# Editing an antibody Fv against a PqqD family protein

The target was a PqqD family protein from Rhodospirillales: MPLKQSYTRRQGITEREIDDVIFLVNPDTDALYHLNPVGAALWRLLKDRTNGKEAADLICKAFPDADPTTVKTDIVKLMAEFFDHQLITIAEE

The starting Fv, numbered sequentially along each chain, was: VH: QVQLLESGAVLARPGTSVKISCKASGFIFTDYDFHWVKQRPGQGLEWIGGNRLYDGSTMYDPKFQGRVTITADTSTSTVFMELSSLRSEDTAVYYCARAVGRLNFYWGQGTLVTVSS VL: DIQMTQSPSSLSASVGDRVTITCKASQDIDNYLSWYQQKPEKAPKSLIYYAVILEDGVPSRFSGSGSGTDYTLTISSLQPEDFATYYCLQSDEDPLTFGGGTKVEIK

A model of the two together, with the target as the first chain:
């Protein structure tokens, strides 16, 4: 379902860059969430709404050496983690 | 901390109805889908139905269609399941579960419903 | 409805054994499969979702594999706390359907 459901960033999430590493900060939890390169790309796509299938397709184009099955799995895991950390919400169609 | 707290055990007579609850805390209630799962003594797991709070849809397994009603109260962060026309084979533990897009179920502790004459 | 055929229905094993449990779906479910562990009189616990993703806090001796219709849960070196019943769940289409379960018992 995460591959077909559209999501977008939750309001109020801030980005911090420390030594070229991007962290997300949820002001309601004060937790820092570190983004790896795929996570940073996904987070960028979430500025406008996206679904997991669309995001995987675009990220595969940006990382042509990556295995598409691995990218798809990573996107599902990242969406779940973003949801668990209250960083994203379901987007209205 | 994520918690799903189900209501207490129920003893019911055949032909009556039971309504059990599942109170959620520790997460944004309306962002998730919720599911009810039946397990008869010594038996496997059987999906009853679910409610996707973010779009208001409810779905049921055809085996329970017409006897089960799943509802939610966002003001109390509580999901309910009502099962009518109870039979002895409805004696089971009923679990509520939270999921992200039907993945990675987080389970409540279960509610025992006993149907006896 | 998607039928999930889980095998074996039970097995006996010793601590340290490699254990494999399989689920076969009646149609392609595109990795919308999860694995749960249940101990007697307890609620099920999530182990793996999307066929291959290990839940946080689950020991690395657990792994999931497969695609399409055929999926496998592997315990690389069985531990005393792993004696339980295991279930797969497909979540590709309604109604969601569980496998019949695999009871792992001490030999």
């Amino acid at each position: 379902m995460p591959l077909k459901q559209s999501y977008t960033r939750r309001q109020g999430i801030t980005e911090r860059e420390i030594d070229d590493v991007i962290f997300l900060v949820n002001p309601d939890t004060d937790a820092l969430y570190h983004l790896n390169p795929v996570g940073a790309a996904l987070w960028r796509l979430l500025k406008d709404r996206t679904n997991g299938k669309e995001a995987a397709d675009l990220i595969c184009k940006a990382f042509p050496d990556a295995d598409p099955t691995t990218v798809k799995t990573d996107i599902v895991k990242l969406m779940a983690e973003f949801f668990d950390h209250q960083l994203i919400t379901i987007a209205e169609e | 901390q994520v918690q799903l707290l189900e209501s207490g055990a129920v003893l019911a007579r055949p032909g009556t109805s039971v309504k059990i609850s599942c109170k959620a805390s520790g997460f944004i209630f309306t962002d998730y889908d919720f599911h009810w799962v039946k397990q008869r003594p010594g038996q496997g797991l059987e999906w009853i139905g679910g409610n996707r709070l973010y779009d208001g849809s409810t779905m049921y397994d055809p085996k329970f269609q017409g006897r089960v009603t799943i509802t939610a109260d966002t003001s109390t962060s509580t999901v309910f399941m009502e099962l009518s026309s109870l039979r002895s084979e409805d004696t089971a533990v009923y679990y509520c579960a939270r999921a992200v897009g039907r993945l990675n179920f987080y389970w409540g502790q279960g509610t025992l419903v006993t149907v006896s004459s | 409805d998607i039928q999930m055929t889980q095998s074996p229905s039970s097995l006996s094993a010793s601590v340290g054994d490699r254990v494999t449990i399989t689920c076969k779906a009646s149609q392609d479910i595109d990795n919308y499969l999860s694995w749960y562990q249940q101990k007697p009189e307890k609620a099920p616990k999530s182990l793996i979702y999307y066929a291959v993703i290990l839940e946080d806090g689950v020991p690395s001796r657990f792994s999931g594999s497969g695609s399409g219709t055929d999926y496998t849960l592997t315990i690389s070196s069985l531990q005393p706390e792993d004696f339980a019943t295991y279930y797969c769940l497909q979540s590709d289409e309604d109604p969601l359907t569980f496998g019949g379960g695999t009871k792992v018992e001490i030999k």

All structures and binding effects here were computed rather than measured, so however plausible, they remain predictions.

## Phenylalanine in place of VL Tyr50

This edit gave a loss in predicted affinity. In the parent, meaning the best design so far, this CDR-L2 tyrosine lay against target Leu3 and Val76. Phenylalanine removed only the hydroxyl, suggesting that the group mattered, but no reliable pose emerged to show why.

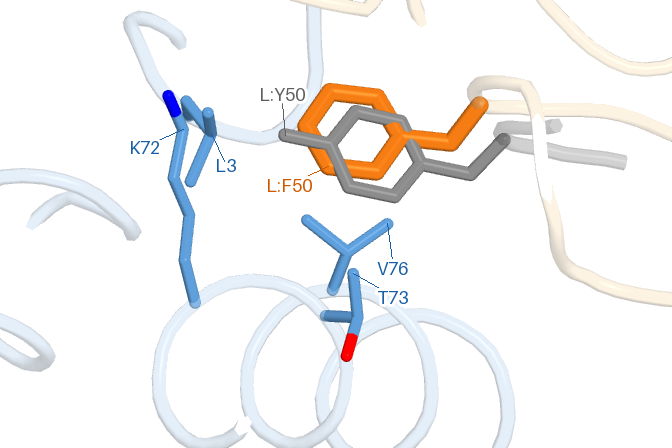
Phenylalanine (orange) in place of VL Tyr50 (gray), with target Leu3, Lys72, Thr73 and Val76 (blue). Here and below, any dashes link polar atoms that lie close in one sampled model; the discussion ignores those that don't recur across predictions.

## Tyrosine in place of VH Leu103, isoleucine in place of VL Tyr50, valine in place of VL Ile53

Following these edits, the complex showed greatly impaired predicted binding. VH Leu103 had touched target Pro2, while the VL pair had covered target Leu3, Thr73, Val76 and Lys77. Smaller VL side chains may have left that patch uncovered, but the pose was uncertain and no edit could be singled out.

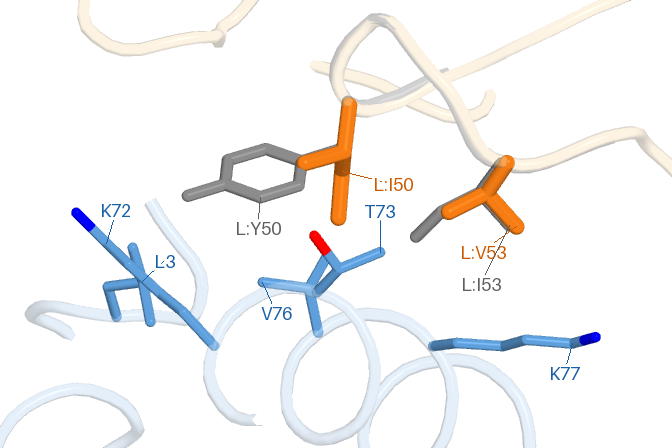
Isoleucine and valine in place of VL Tyr50 and Ile53, overlaid on the parent's pose near target Thr73, Val76 and Lys77.

## Phenylalanine in place of VH Tyr54 and VL Tyr50, alanine in place of VL Asp30

Taken together, these edits were predicted to bind the target less tightly than the parent. VH Tyr54 had rested on target Ile90, and VL Asp30 had formed a salt bridge with target Lys72, which alanine cannot do. The candidate could not be placed reliably, and its VL Tyr50 edit had already been unfavorable alone.

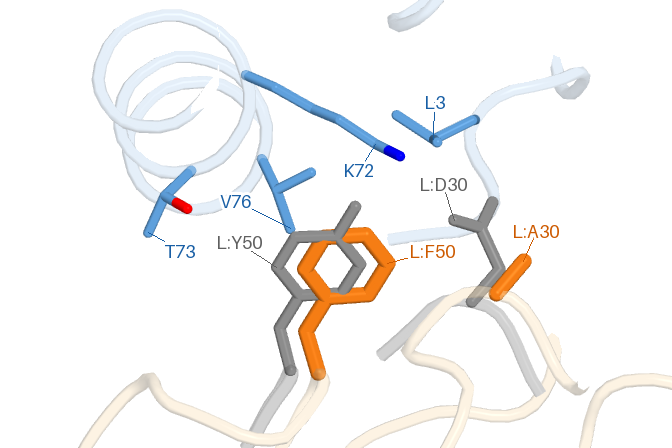
Phenylalanine in place of VL Tyr50 and alanine in place of VL Asp30, near target Leu3, Lys72 and Val76.

## Glutamate in place of VH Asp31

After this edit, the Fv was predicted to bind tighter, and the candidate became the parent. In CDR-H1, glutamate kept the salt bridge to target Arg10 and the packing against Phe83, and added a hydrogen bond to target Thr89. Its extra methylene probably supplied the reach. VH Tyr32 also gained a hydrogen bond to target Asp84.

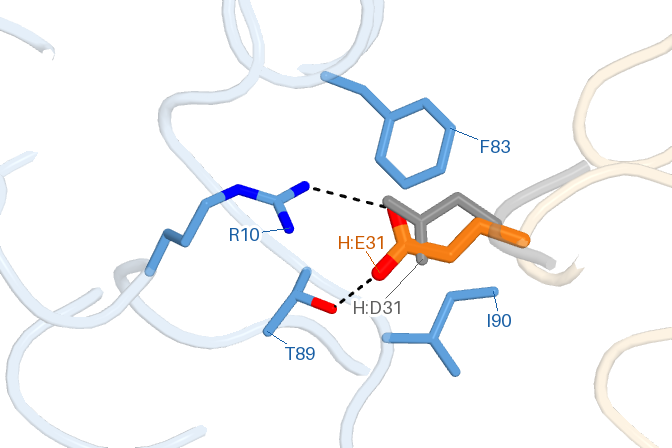
Glutamate in place of VH Asp31, with target Arg10, Phe83 and Thr89.

## Tyrosine in place of VH Glu31, tryptophan in place of VL Tyr50, isoleucine in place of VL Asp92

This combination brought a large loss in predicted affinity. Tyrosine removed the charge that had paired with target Arg10, and tryptophan enlarged a ring that had met target Val76. VL Asp92 had lacked a steady partner. Without a dependable pose, the missing salt bridge was only a suspect.

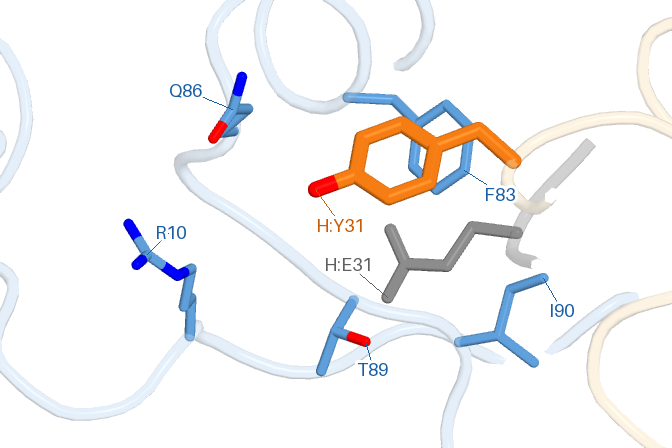
Tyrosine in place of VH Glu31, with target Arg10, Phe83 and Thr89.

## Asparagine in place of VH Ile28

Following this edit, the modelled complex showed impaired binding. The CDR-H1 isoleucine had leaned on target Gln86, whereas asparagine only grazed target Arg10. A branched, nonpolar side chain seemed to cover this loop residue better than a small amide.

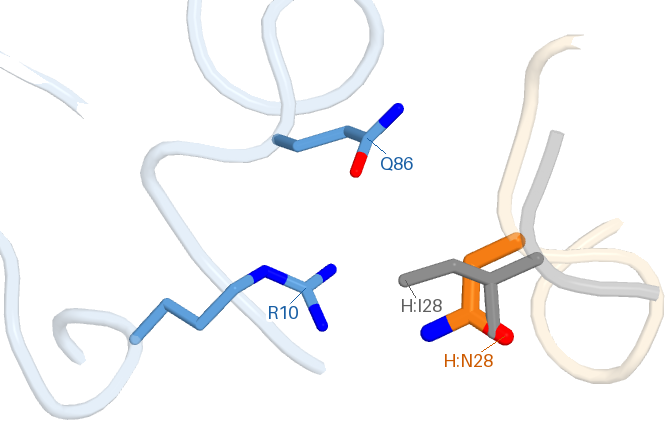
Asparagine in place of VH Ile28, with target Arg10 and Gln86.

## Glutamate in place of VL Tyr50

Taken alone, this edit was expected to leave the Fv binding far less tightly than the parent. Tyrosine had packed against target Val76, and the candidate had no trustworthy pose. A carboxylate is costly to strip of water and probably suited that nonpolar surface poorly.

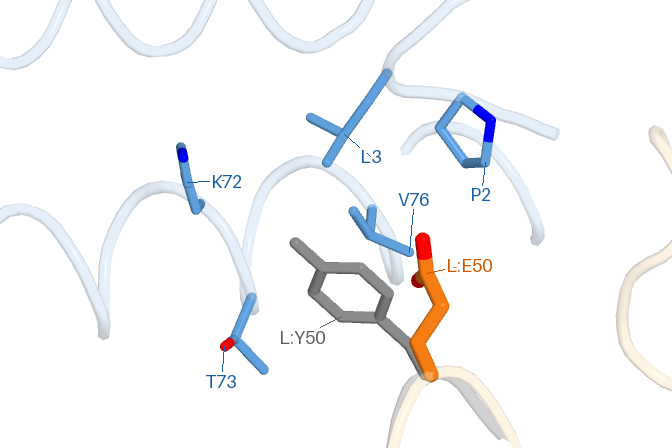
Glutamate in place of VL Tyr50, overlaid on the parent's pose near target Lys72, Thr73 and Val76.

## Phenylalanine in place of VH Leu103

After this edit, the Fv was predicted to bind more loosely. The CDR-H3 leucine had touched target Met1 in this parent, and phenylalanine met target Pro2 instead. VH Tyr54 gained a hydrogen bond to target Gln5, but VH Ile28 came off target Gln86, so the bulkier ring may have shifted the Fv's seating.

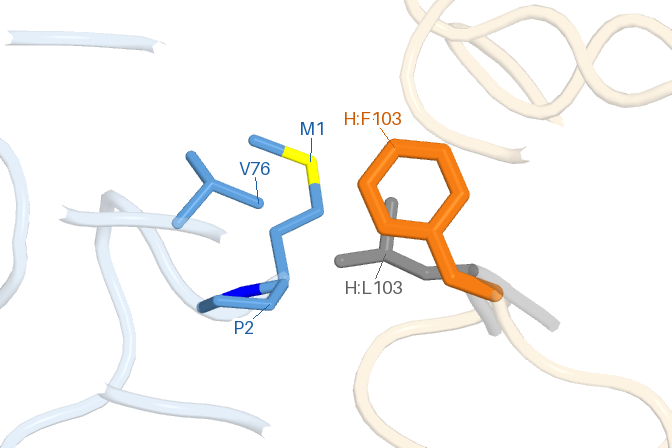
Phenylalanine in place of VH Leu103, with target Met1, Pro2 and Val76.

## Leucine in place of VH Glu31

This edit led to a steep drop in predicted affinity. Glutamate had engaged target Arg10, Phe83 and Thr89, and leucine can make neither the salt bridge nor the hydrogen bond. The pose was unresolved, but the result suggested that packing alone was insufficient here.

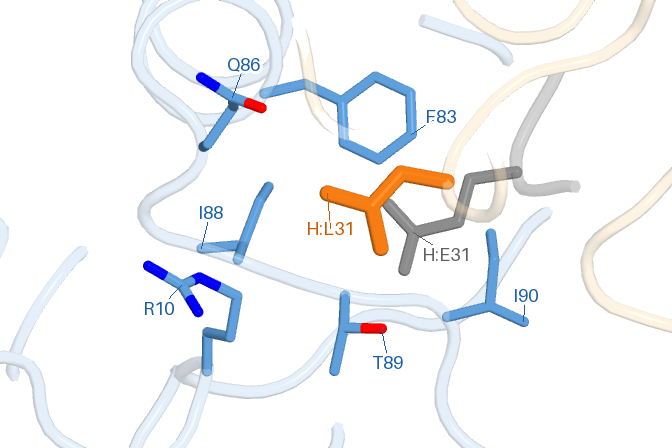
Leucine in place of VH Glu31, with target Arg10, Phe83 and Thr89.

## Phenylalanine in place of VL Tyr49

Following this edit, the complex showed weaker computed binding. The framework tyrosine had brushed target Val76, Lys77 and Ala80. Phenylalanine settled onto Ala80, but VH Tyr32 lost its hydrogen bond to target Asp84. Closer local packing apparently did not repay the changes that accompanied it.

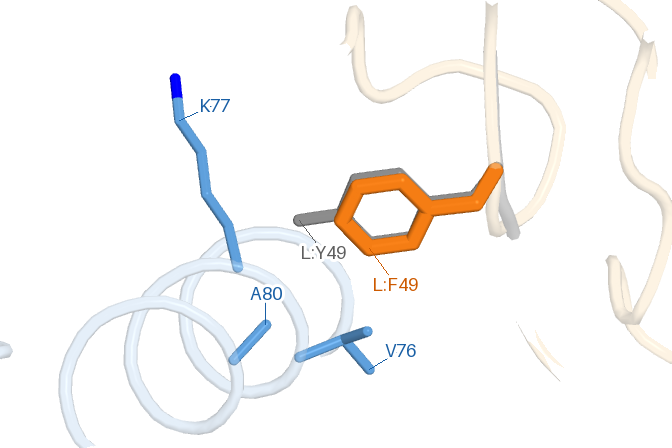
Phenylalanine in place of VL Tyr49, with target Val76, Lys77 and Ala80.

## Arginine in place of VH Tyr54

On its own, this edit was predicted to give a looser hold than the parent's. Arginine kept the CDR-H2 contact with target Ile90 and added a hydrogen bond to its backbone, while VH Leu103 reached target Val76. These gains did not explain the result, though ordering a flexible, charged side chain can be costly.

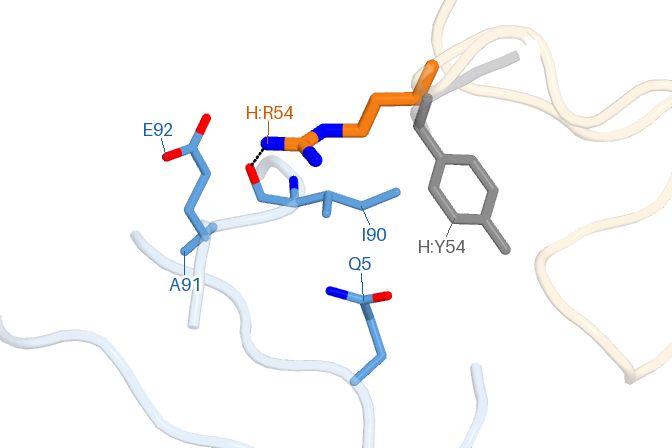
Arginine in place of VH Tyr54, with target Gln5, Ile90 and Glu92.

## Phenylalanine in place of VL Tyr50, alongside VH Glu31

After this edit was repeated on the current parent, the Fv was again expected to bind more loosely. Tyrosine had rested on target Val76, and phenylalanine also reached Lys72 and Thr73 on that helix. VL Val52 picked up target Thr73, while VH Leu103 lost target Met1. Wider contact seemingly could not replace the hydroxyl.

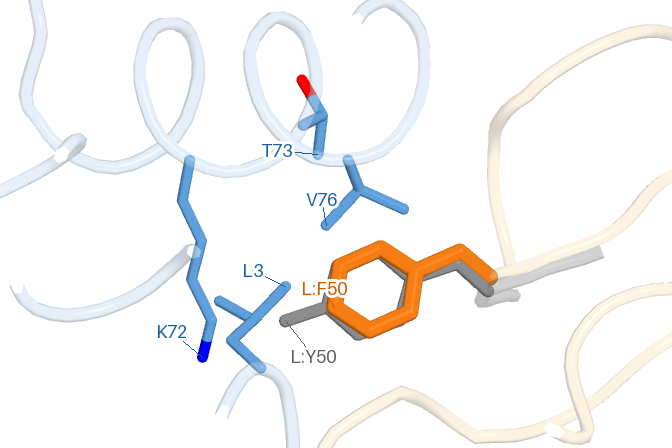
Phenylalanine in place of VL Tyr50, with target Lys72, Thr73 and Val76.

## Lysine in place of VL Tyr32

This edit produced a large predicted affinity loss. The CDR-L1 tyrosine had only skimmed target Leu3, too little to explain the drop, and the candidate had no clear pose. A positive charge may have been unwelcome near target Lys4.

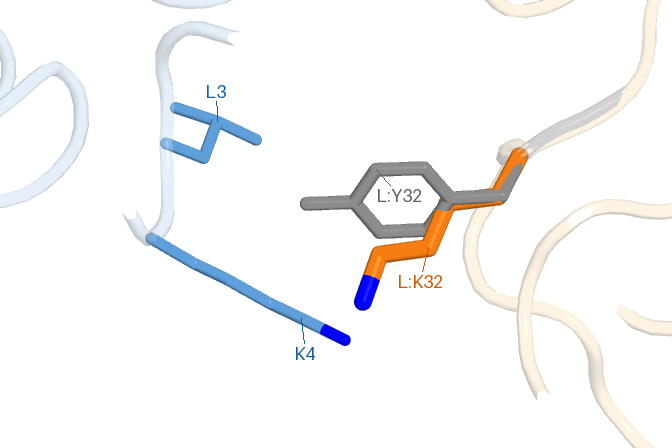
Lysine in place of VL Tyr32, overlaid on the parent's pose near target Leu3 and Lys4.

## Tryptophan in place of VL Tyr50

Following this edit, modelled binding was impaired. Where tyrosine had met target Val76, the indole also covered target Leu3, Lys72 and Thr73, and VL Tyr32 gained target Pro2. The added contacts did not account for the outcome. With phenylalanine and glutamate also unfavorable, the position appeared to prefer tyrosine's particular shape and polarity.

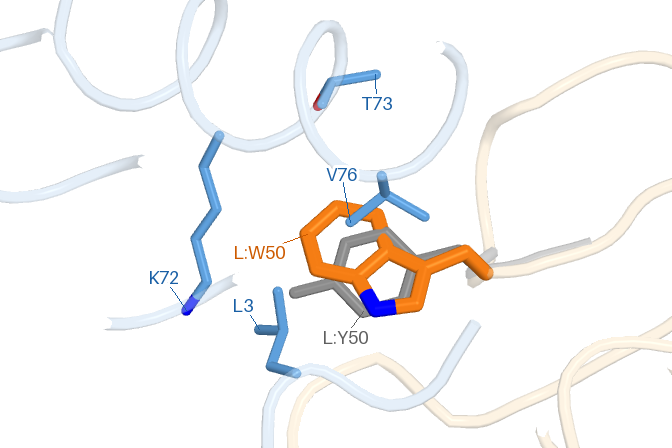
Tryptophan in place of VL Tyr50, with target Leu3, Lys72, Thr73 and Val76.

## Valine in place of VH Ile28, alanine in place of VH Gly101, glutamine in place of VL Tyr50

Taken as a whole, this candidate was predicted to bind far less tightly than the parent. VH Ile28 had covered target Gln86, VH Gly101 had just reached target Met1, and VL Tyr50 had lain on target Val76. Losing the ring was a plausible cause, but the edits were inseparable and no convincing pose emerged.

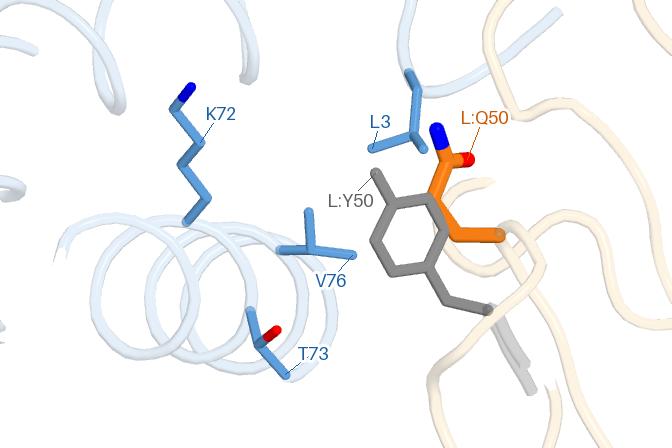
Glutamine in place of VL Tyr50, with target Leu3, Thr73 and Val76.

## Phenylalanine in place of VH Val100

After this edit, the Fv was expected to bind tighter, and the candidate became the parent. Valine had touched target Met1 and Phe83. The ring reached from CDR-H3 to target Pro2, Tyr7, Met79, Ala80 and Phe83, probably filling a hydrophobic hollow too large for valine.

VH Gly101 also gained a backbone-to-backbone hydrogen bond with target Met1, and VH Arg102 and VL Tyr32 closed in on that methionine. VH Leu103 let go of it, and VH Tyr32 lost its bond to target Asp84.

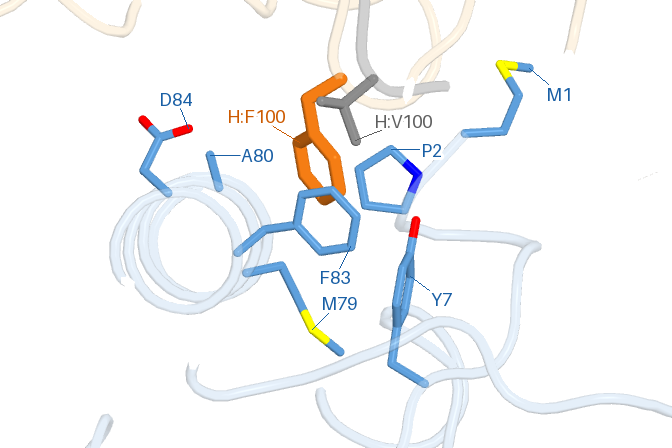
Phenylalanine in place of VH Val100, with target Pro2, Tyr7, Met79, Ala80 and Phe83.

## Lysine in place of VH Ser57, aspartate in place of VH Gly101, valine in place of VL Tyr32

These edits gave a gain in predicted affinity, and all were kept. VH position 57 had no steady target contact before or after. VH Asp101 traded glycine's bond with target Met1 for packing against target Leu3 and a hydrogen bond to its backbone. VL Val32 touched target Pro2, where tyrosine had touched Met1.

Elsewhere, VL Asp30 exchanged its salt bridge with target Lys72 for a hydrogen bond to the target Met1 backbone. VH Phe100 moved from target Pro2 to Leu3, VH Tyr54 gained target Gln5, and VH Arg102 left target Met1. The target's N-terminal segment may have fitted better, though no single edit could be credited.

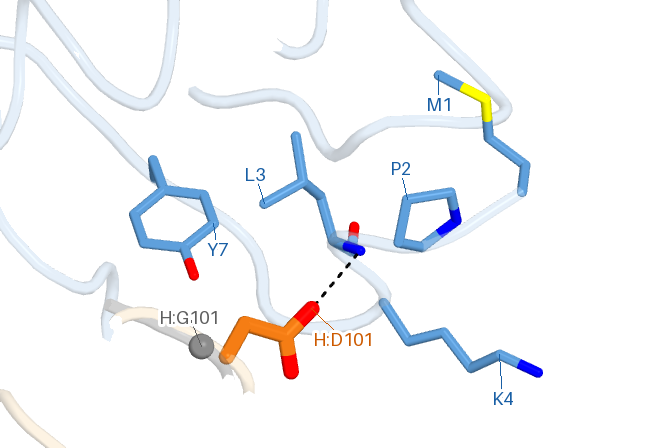
Aspartate in place of VH Gly101, with target Met1, Pro2, Leu3 and Lys4.

## The resulting Fv and what the predictions favored

That candidate was the best overall, with far better predicted binding than the start. It carried VH Glu31, Lys57, Phe100 and Asp101, plus VL Val32.

Its sequence was: VH: QVQLLESGAVLARPGTSVKISCKASGFIFTEYDFHWVKQRPGQGLEWIGGNRLYDGKTMYDPKFQGRVTITADTSTSTVFMELSSLRSEDTAVYYCARAFDRLNFYWGQGTLVTVSS VL: DIQMTQSPSSLSASVGDRVTITCKASQDIDNVLSWYQQKPEKAPKSLIYYAVILEDGVPSRFSGSGSGTDYTLTISSLQPEDFATYYCLQSDEDPLTFGGGTKVEIK

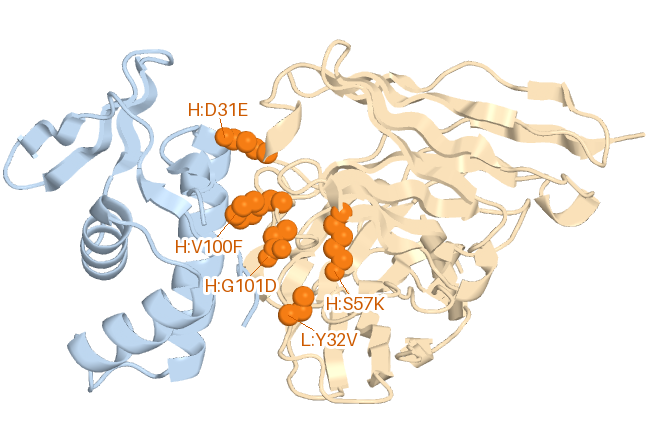
The whole final complex, with the target pale blue, the Fv pale orange and side chains that differ from the start as orange spheres.

The predictions most clearly favored two features, each supported by a single edit. One was an aromatic ring at VH 100, against target Tyr7, Met79, Ala80 and Phe83. The other was an acid at VH 31 long enough to reach both target Arg10 and Thr89. Along the target's N-terminal segment, they favored backbone hydrogen bonds from VH Asp101 and VL Asp30 with nonpolar packing from VL Val32, though only as a package.

They also favored keeping tyrosines at VL 49 and 50 against the target helix, tyrosine at VH 54 on target Ile90, and aliphatic side chains at VH 28 and 103. The single edits to avoid most were leucine at VH 31, glutamate at VL 50 and lysine at VL 32. Extra contacts alone were a poor guide, since other aromatics at VL 50 and arginine at VH 54 added interactions yet lowered predicted affinity.